# Varying a minibinder against a halobacterial SHSP domain

The target is an SHSP domain-containing protein from Halobacteria.

Target sequence: MDSIREIGESVGNSVVERVGRAMSRAQERTPLPVDLLESEDAYLAVFDAPGARTTDVQVQYNDGAVEVRIDRFRGFHEGFEMRYPGRGLSLDGRVELPDDARVDAEAATATLQDNGTLHVRVPKRETTGEEIEVDDADGEETEG

Starting binder: GPNGLFAVKSEEGYVVNLRDDYGGFFRVQFDLKGNEISLESNYPPEVAERLRRRAYEIIRRLQ

A model of the two together, with the target as the first chain:
């Protein structure tokens, strides 16, 4: 009934678990790494999306930025007990496109790759000039 | 797009997923041909149906 050793061991295990939770929270405060690439016709954002399924991922385009939220799960491992819960579960990422980007956000696509990266492609809006109408003719053709 | 919400594609199909900060969620899954496979939500039925319609609009544009 008076086992000081058992109490001490319980406290020790609690400390290890609390360190794991601190590491988990630290990861959750760190934005997901992202590369932003550009081609002639599109921007491509490549986010790390480790351990995520499509059902864990939310992607949005807001105010010139690609925003990603991942709410992943630890999974159940039958016969094992959690000792060090060091993985973050709620992760966020964001990348702003250049200030002068002209995009067709409605045509944007997001693809979760097998290697655990999320590819978000945002096409550029084509400027062909077919919507540009020059009214110079009135000023220049008044004699004509 | 619909306030910037995306479908997330994989080799198995598409998912439109929304989670808010208050425990609300909506998730609809489609196969690669755009057929609905499943729908799960804890939003009121009217809200979930509006989100489902938005998801169909997104998928149609990706076809």
């Amino acid at each position: 009934m008076d086992s000081i050793r058992e109490i001490g061991e319980s406290v020790g295990n609690s400390v290890v678990e609390r360190v794991g939770r601190a590491m988990s929270r630290a990861q959750e405060r760190t934005p997901l790494p992202v590369d932003l690439l550009e081609s002639e016709d599109a921007y491509l954002a490549v986010f790390d999306a480790p351990g995520a399924r499509t059902t864990d991922v939310q992607v949005q385009y807001n105010d010139g930025a690609v925003e990603v939220r991942i709410d992943r799960f630890r999974g159940f491992h039958e016969g094992f007990e959690m000792r060090y819960p060091g993985r973050g579960l709620s992760l966020d990422g964001r990348v702003e496109l250049p200030d002068d980007a002209r995009v067709d956000a409605e045509a944007a696509t997001a693809t979760l790759q097998d290697n655990g990266t999320l590819h978000v492609r945002v096409p550029k809006r084509e400027t062909t000039g077919e919507e540009i109408e020059v009214d110079d003719a009135d000023g220049e053709e008044t004699e004509g | 797009g619909p306030n910037g919400l995306f479908a997330v594609k994989s080799e198995e199909g598409y998912v439109v997923n929304l989670r808010d900060d208050y425990g609300g969620f909506f998730r609809v899954q489609f196969d690669l041909k755009g057929n609905e496979i499943s729908l799960e939500s804890n939003y009121p039925p009217e809200v979930a149906e509006r989100l489902r319609r938005r998801a169909y609009e997104i998928i149609r544009r990706l076809q």

Every structure here, and every rise, fall or tie in binding, is a computational estimate rather than a measurement.

## R19->P/R27->K

Binder R19 hydrogen-bonds through its backbone to target Q58 and rests against D71, while R27, on the binder's next strand, touches target T55. What is the predicted impact of R19->P/R27->K on binding strength?

Result: Predicted binding strength decreases sharply. The variant has no reliable modelled placement on the target. Proline lacks a backbone NH and tends to disrupt strands, making it the likelier culprit, though neither mutation is tested alone.

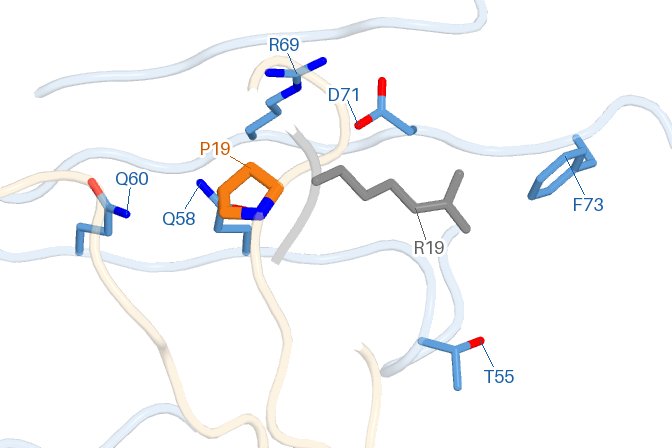
R19->P laid onto the parent's pose, with the old side chain in gray, the new one in orange and target residues, including Q58 and D71, in blue. Each close-up shows one of several predicted models, with close polar atoms joined by dashes; some don't hold up in repeat predictions, and the text doesn't count them.

## N17->Q/R19->S

On the binder's second strand, N17 hydrogen-bonds to the backbone of target T55, and R19 meets target Q58 and D71. Is N17->Q/R19->S expected to make the binder stickier?

Result: No, it is predicted to be far less sticky. No convincing bound arrangement emerges. Glutamine may overshoot the hydrogen bond, and serine may fall short of target D71, but their effects cannot be separated.

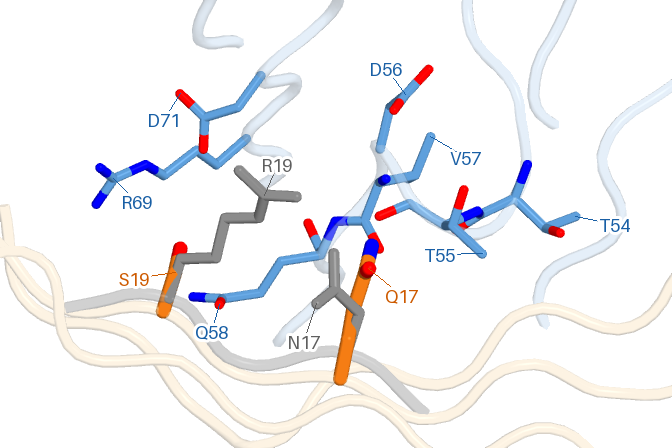
N17->Q/R19->S laid onto the parent's pose, near target T55, Q58 and D71.

## N3->P

Consider N3->P, at a binder loop residue that only grazes target Y61 and N62. Does it raise, lower or preserve predicted binding?

Result: It roughly preserves predicted binding, and the parent stays. The proline leans on target Q60, so this loop appears to accept a rigid ring without profiting from it.

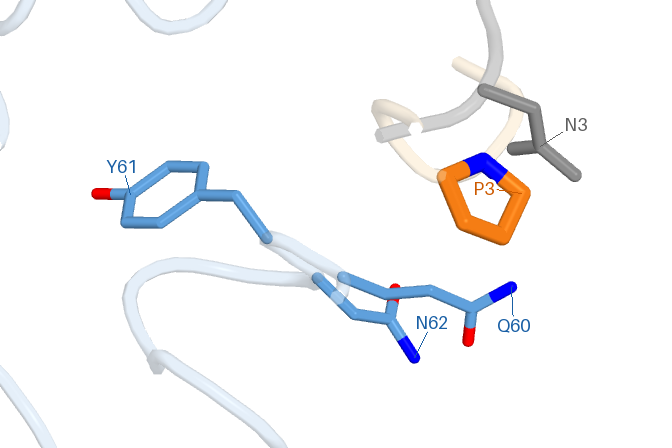
N3->P beside target Q60, Y61 and N62.

## D20->V

D20, on the binder's second strand, has no lasting contact with the target. How does D20->V affect computed binding strength?

Result: Computed binding strength decreases, and the binder's placement becomes uncertain. Target contacts do not explain this; the aspartate may support the binder's own fold.

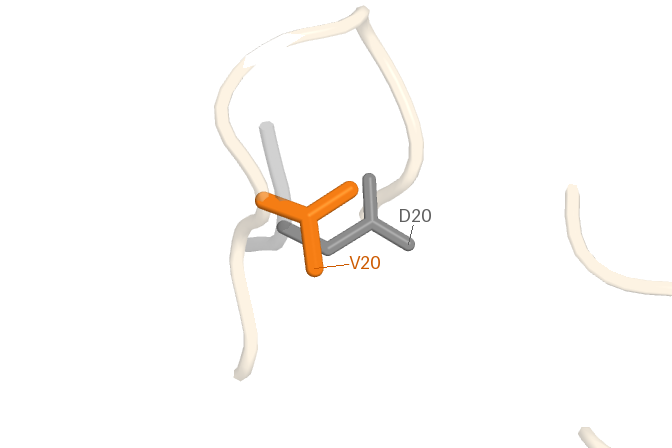
D20->V, with no target residue near enough to be drawn.

## R61->K

R61, in the binder's helix, lies against target E106 and forms a salt bridge with it. Does R61->K make the modelled binder stickier?

Result: No, it is predicted to be about equally sticky, so R61 stays. Lysine keeps the salt bridge, suggesting that either positive side chain can serve.

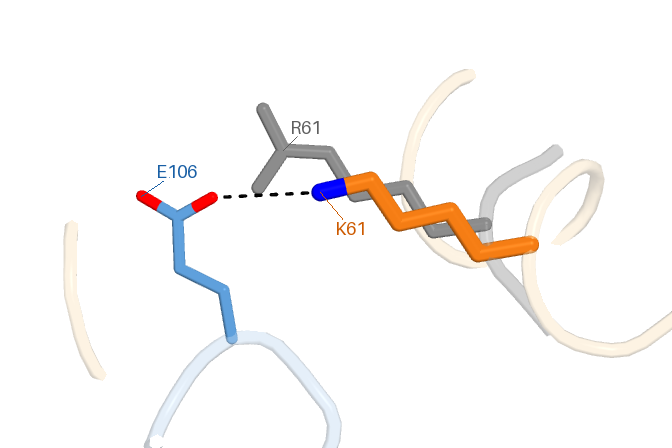
R61->K beside target E106.

## F6->T

Binder loop residue F6 shares a backbone hydrogen bond with target V59 and nestles among V59, Q60, Y61, A108, T109, A110 and V120. Does F6->T raise, lower or preserve predicted binding?

Result: It lowers predicted binding, leaving no dependable picture of the complex. Small, polar threonine probably fills this largely hydrophobic site poorly.

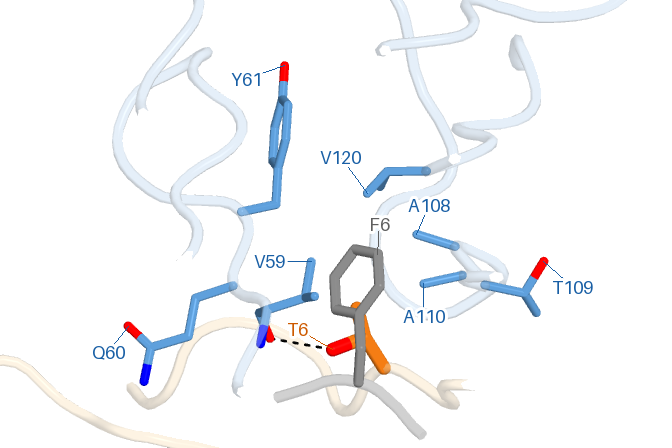
F6->T among target V59, Y61, A110 and V120.

## N17->M

Binder N17 reaches from its strand to hydrogen-bond with the backbone of target T55. What does N17->M do to computed binding strength?

Result: Computed binding strength falls steeply, and the binder cannot be placed with confidence. Methionine has no amide to offer the target backbone, which suggests that asparagine's short polar side chain is an important anchor.

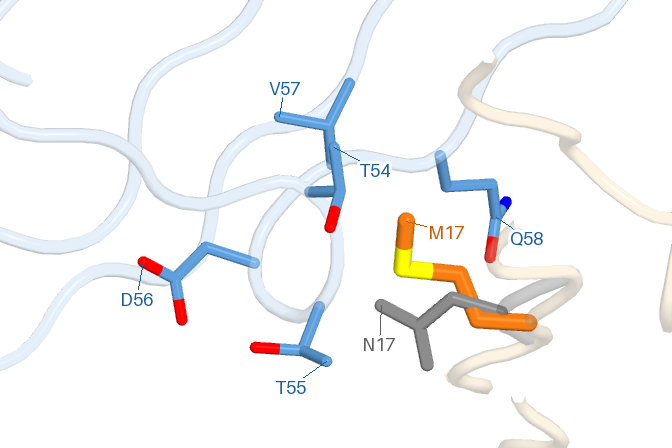
N17->M laid onto the parent's pose, near target T55, V57 and Q58.

## S10->D

S10, on the binder's first strand, just brushes target T54 and L112. Is the binder expected to be stickier with S10->D?

Result: Yes, it is predicted to be stickier, and this variant becomes the parent. D10 settles against target T54, and binder N17 gains contact with target Q58. No salt bridge appears, so the benefit may come from a closer fit.

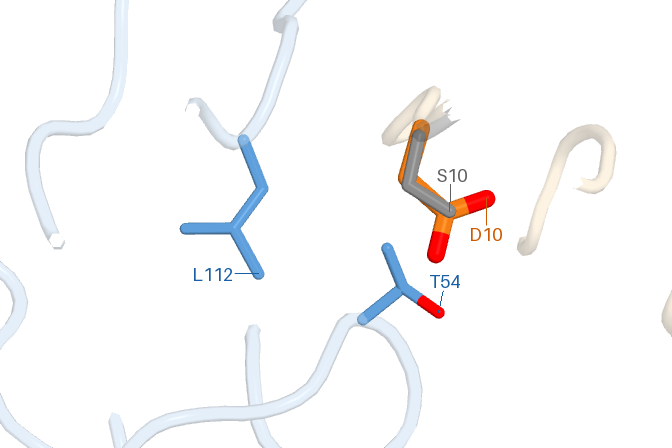
S10->D beside target T54 and L112.

## N3->P/F6->I

Consider N3->P/F6->I. In this parent, binder N3 makes no consistent target contact, while F6 fills the site between target V59 and A110. Does the pair raise, lower or preserve predicted binding?

Result: It raises predicted binding, and both mutations carry forward. P3 skims target Q60 and N62. I6 keeps the backbone bond and touches target V59, A108, T109 and A110, giving up Q60, Y61 and V120, while binder V8 now reaches target V59.

A compact hydrophobe may let the binder sit closer, without threonine's polar hydroxyl. The earlier tie for N3->P points toward I6, although F6->I is never tested alone.

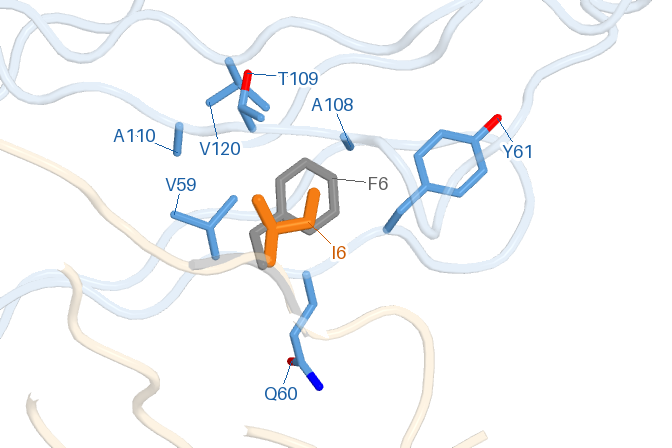
F6->I among target V59, Y61, A108 and A110.

## V8->I

V8, on the binder's first strand, sits against target T54, V57 and V59. How does V8->I change computed binding strength?

Result: Computed binding strength decreases. I8 keeps those neighbors and adds target A110, and binder I6 picks up target Q60. Valine may already fill the space, so that an extra carbon crowds it.

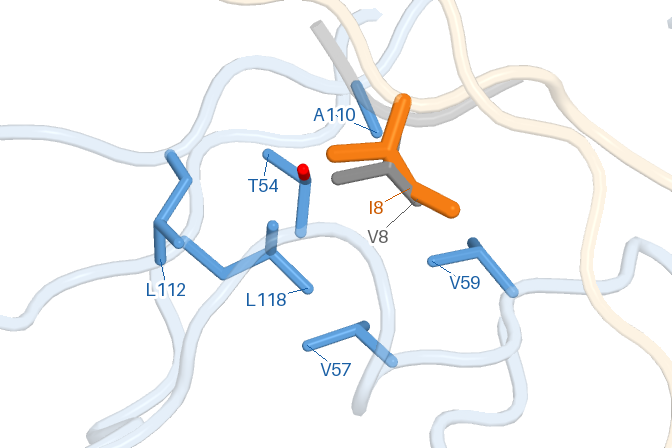
V8->I among target T54, V57, V59 and A110.

## G4->H

Binder loop residue G4 forms a backbone-to-backbone hydrogen bond with target Y61. Does G4->H make the modelled binder stickier?

Result: Yes, it is predicted to be stickier, and H4 joins the parent. Histidine retains the bond and rests on target A105, plausibly covering surface that glycine cannot reach.

Binder P3 and I6 also gain packing with target N62 and Q60. Together, these gains seem to outweigh the lost links from binder L5, N17 and R61 to target Q60, V57 and D104, respectively.

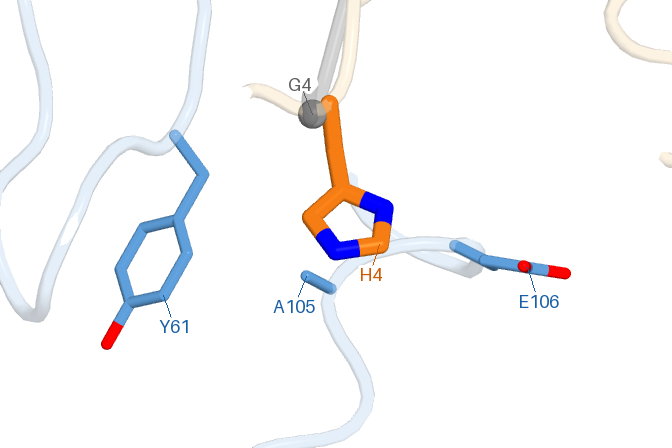
G4->H beside target Y61, A105 and E106.

## K9->F

Consider K9->F, where the binder's first strand makes backbone hydrogen bonds with target A110 and L112. Does it raise, lower or preserve predicted binding?

Result: It lowers predicted binding. F9 keeps the bonds and adds contact with target T111, so the contacts leave the loss unexplained. The position may be exposed enough to favor a charged side chain.

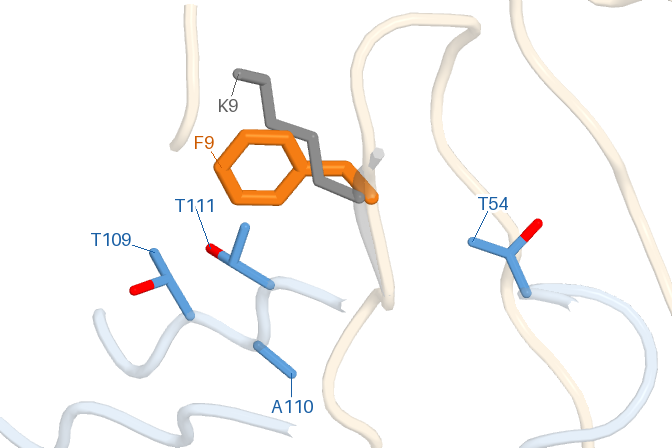
K9->F near target A110 and T111.

## A7->G/L18->F

Binder loop residue A7 pairs its backbone with target A110, while binder strand residue L18 lightly touches target Q58. What is the predicted effect of A7->G/L18->F on binding strength?

Result: Predicted binding strength decreases. G7 loses the hydrogen bond, F18 still only grazes target Q58, and binder N17 gains contact with target V57. Glycine's flexibility may loosen the pairing, though F18 could also contribute.

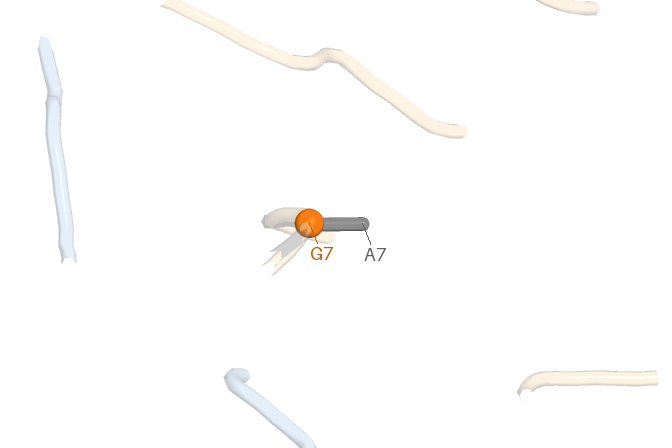
A7->G, with no target residue close enough to be drawn.

## E11->A

Binder loop residue E11 holds its negative charge near that of target D114. Is E11->A expected to make the binder stickier?

Result: No, predicted stickiness is about the same, and E11 remains. Alanine removes the like-charge pairing but finds no stable contact. The repulsion is probably mild, perhaps because the loop can move.

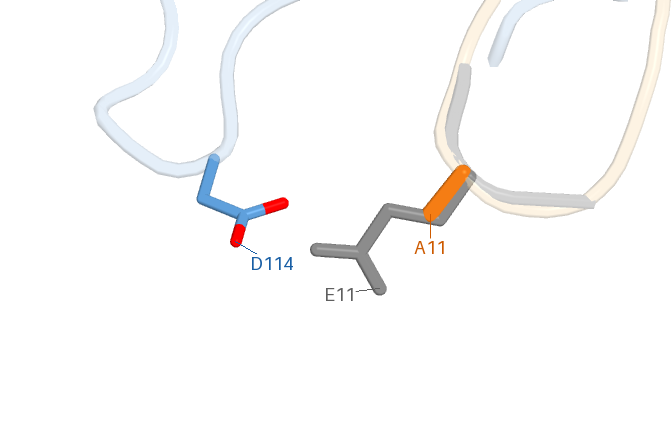
E11->A near target D114.

## G1->Q/V8->I

Consider G1->Q/V8->I. At the binder's tip, G1 brushes target N62 and D63, while V8 meets target T54, V57 and V59. Does predicted binding rise, fall or hold?

Result: Predicted binding falls. Q1 only skims target N62. I8 adds target A110, but binder I6 loses that contact and binder K9 loses its backbone bond to target L112. Despite gains at target Y61 and V57, the pattern fits crowding by I8, with Q1's share unknown.

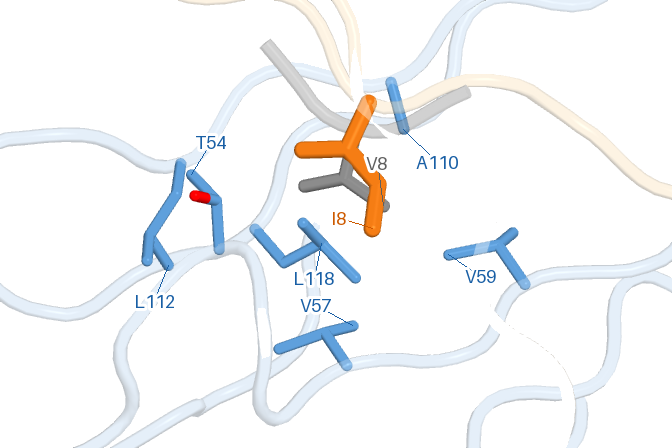
V8->I near target V57, A110 and L112.

## P3->Y/I6->F

In the binder's opening loop, P3 rests on target N62, and I6 contacts target V59, Q60 and A108 through A110. How does P3->Y/I6->F affect computed binding strength?

Result: Computed binding strength drops sharply. Y3 touches target Q60 and N62, and F6 regains target Y61 and V120. However, binder A7 loses its backbone bond to target A110, and binder V8 parts from target V59. The larger rings may prop this segment away from the target, though neither can be blamed alone.

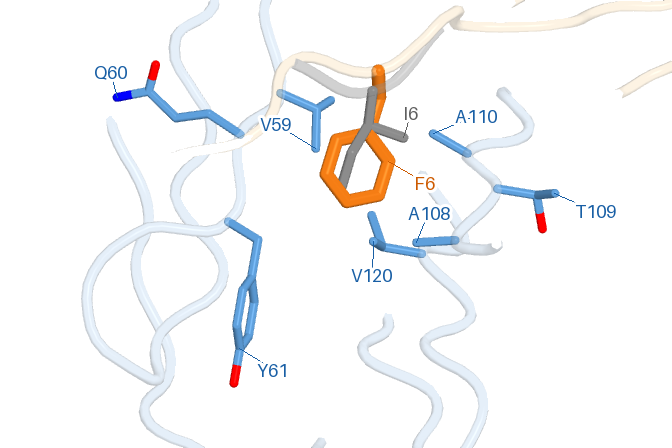
I6->F among target V59, Y61, A110 and V120.

## V8->I with H4 in place

In the parent carrying H4, binder V8 still lies against target T54, V57 and V59. Does V8->I alone make this modelled binder stickier?

Result: No, it is predicted to be less sticky. I8 takes over the target A110 contact from binder I6. Although some contacts form elsewhere, binder K9 loses its bond to target L112 and binder D10 leaves target T54, suggesting that the extra bulk nudges the strand out of place.

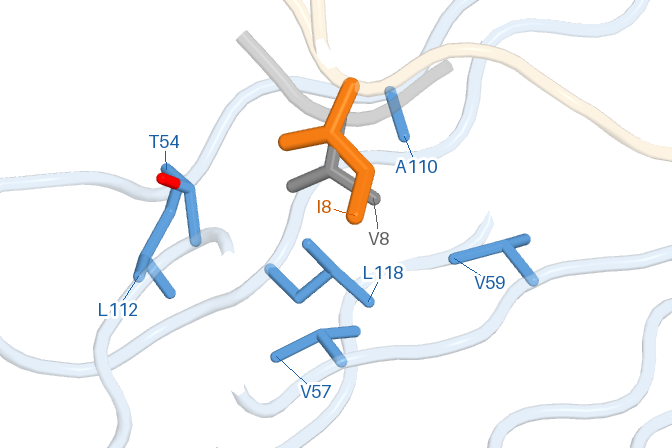
V8->I among target T54, V59, A110 and L112.

## What the target wants from a binder

The best design combines N3->P/G4->H/F6->I/S10->D. It is predicted to bind far better than the start, with a confidently modelled interface.

Final binder: GPPHLIAVKDEEGYVVNLRDDYGGFFRVQFDLKGNEISLESNYPPEVAERLRRRAYEIIRRLQ

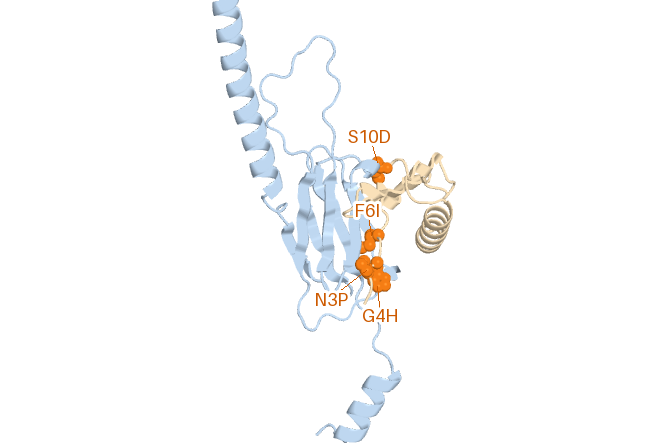
The whole final complex, with the target in pale blue, the binder in pale orange and the side chains that differ from the start as orange spheres.

The predictions favor a binder that pairs its backbone with two target strands: binder positions 4 and 6 with target Y61 and V59, and positions 7 and 9 with target A110 and L112. Between those strands, compact hydrophobes fare best, with isoleucine at 6 (alongside proline at 3) and valine at 8. Histidine at 4 and aspartate at 10 extend the packing to target A105 and T54.

Around this core, the predictions favor keeping asparagine at 17 for the backbone of target T55, and either arginine or lysine at 61 for target E106. Binder R19, which ends up in a salt bridge with target D71, also looks worth keeping, though it is only changed in pairs.

They disfavor threonine at 6, extra bulk at 8, phenylalanine at 9 and valine at 20, as well as the combinations with glycine at 7, proline at 19 or aromatic rings at both 3 and 6. Side chains that fit while leaving the backbone pairing intact appear to matter more than side chains that simply touch more of the target.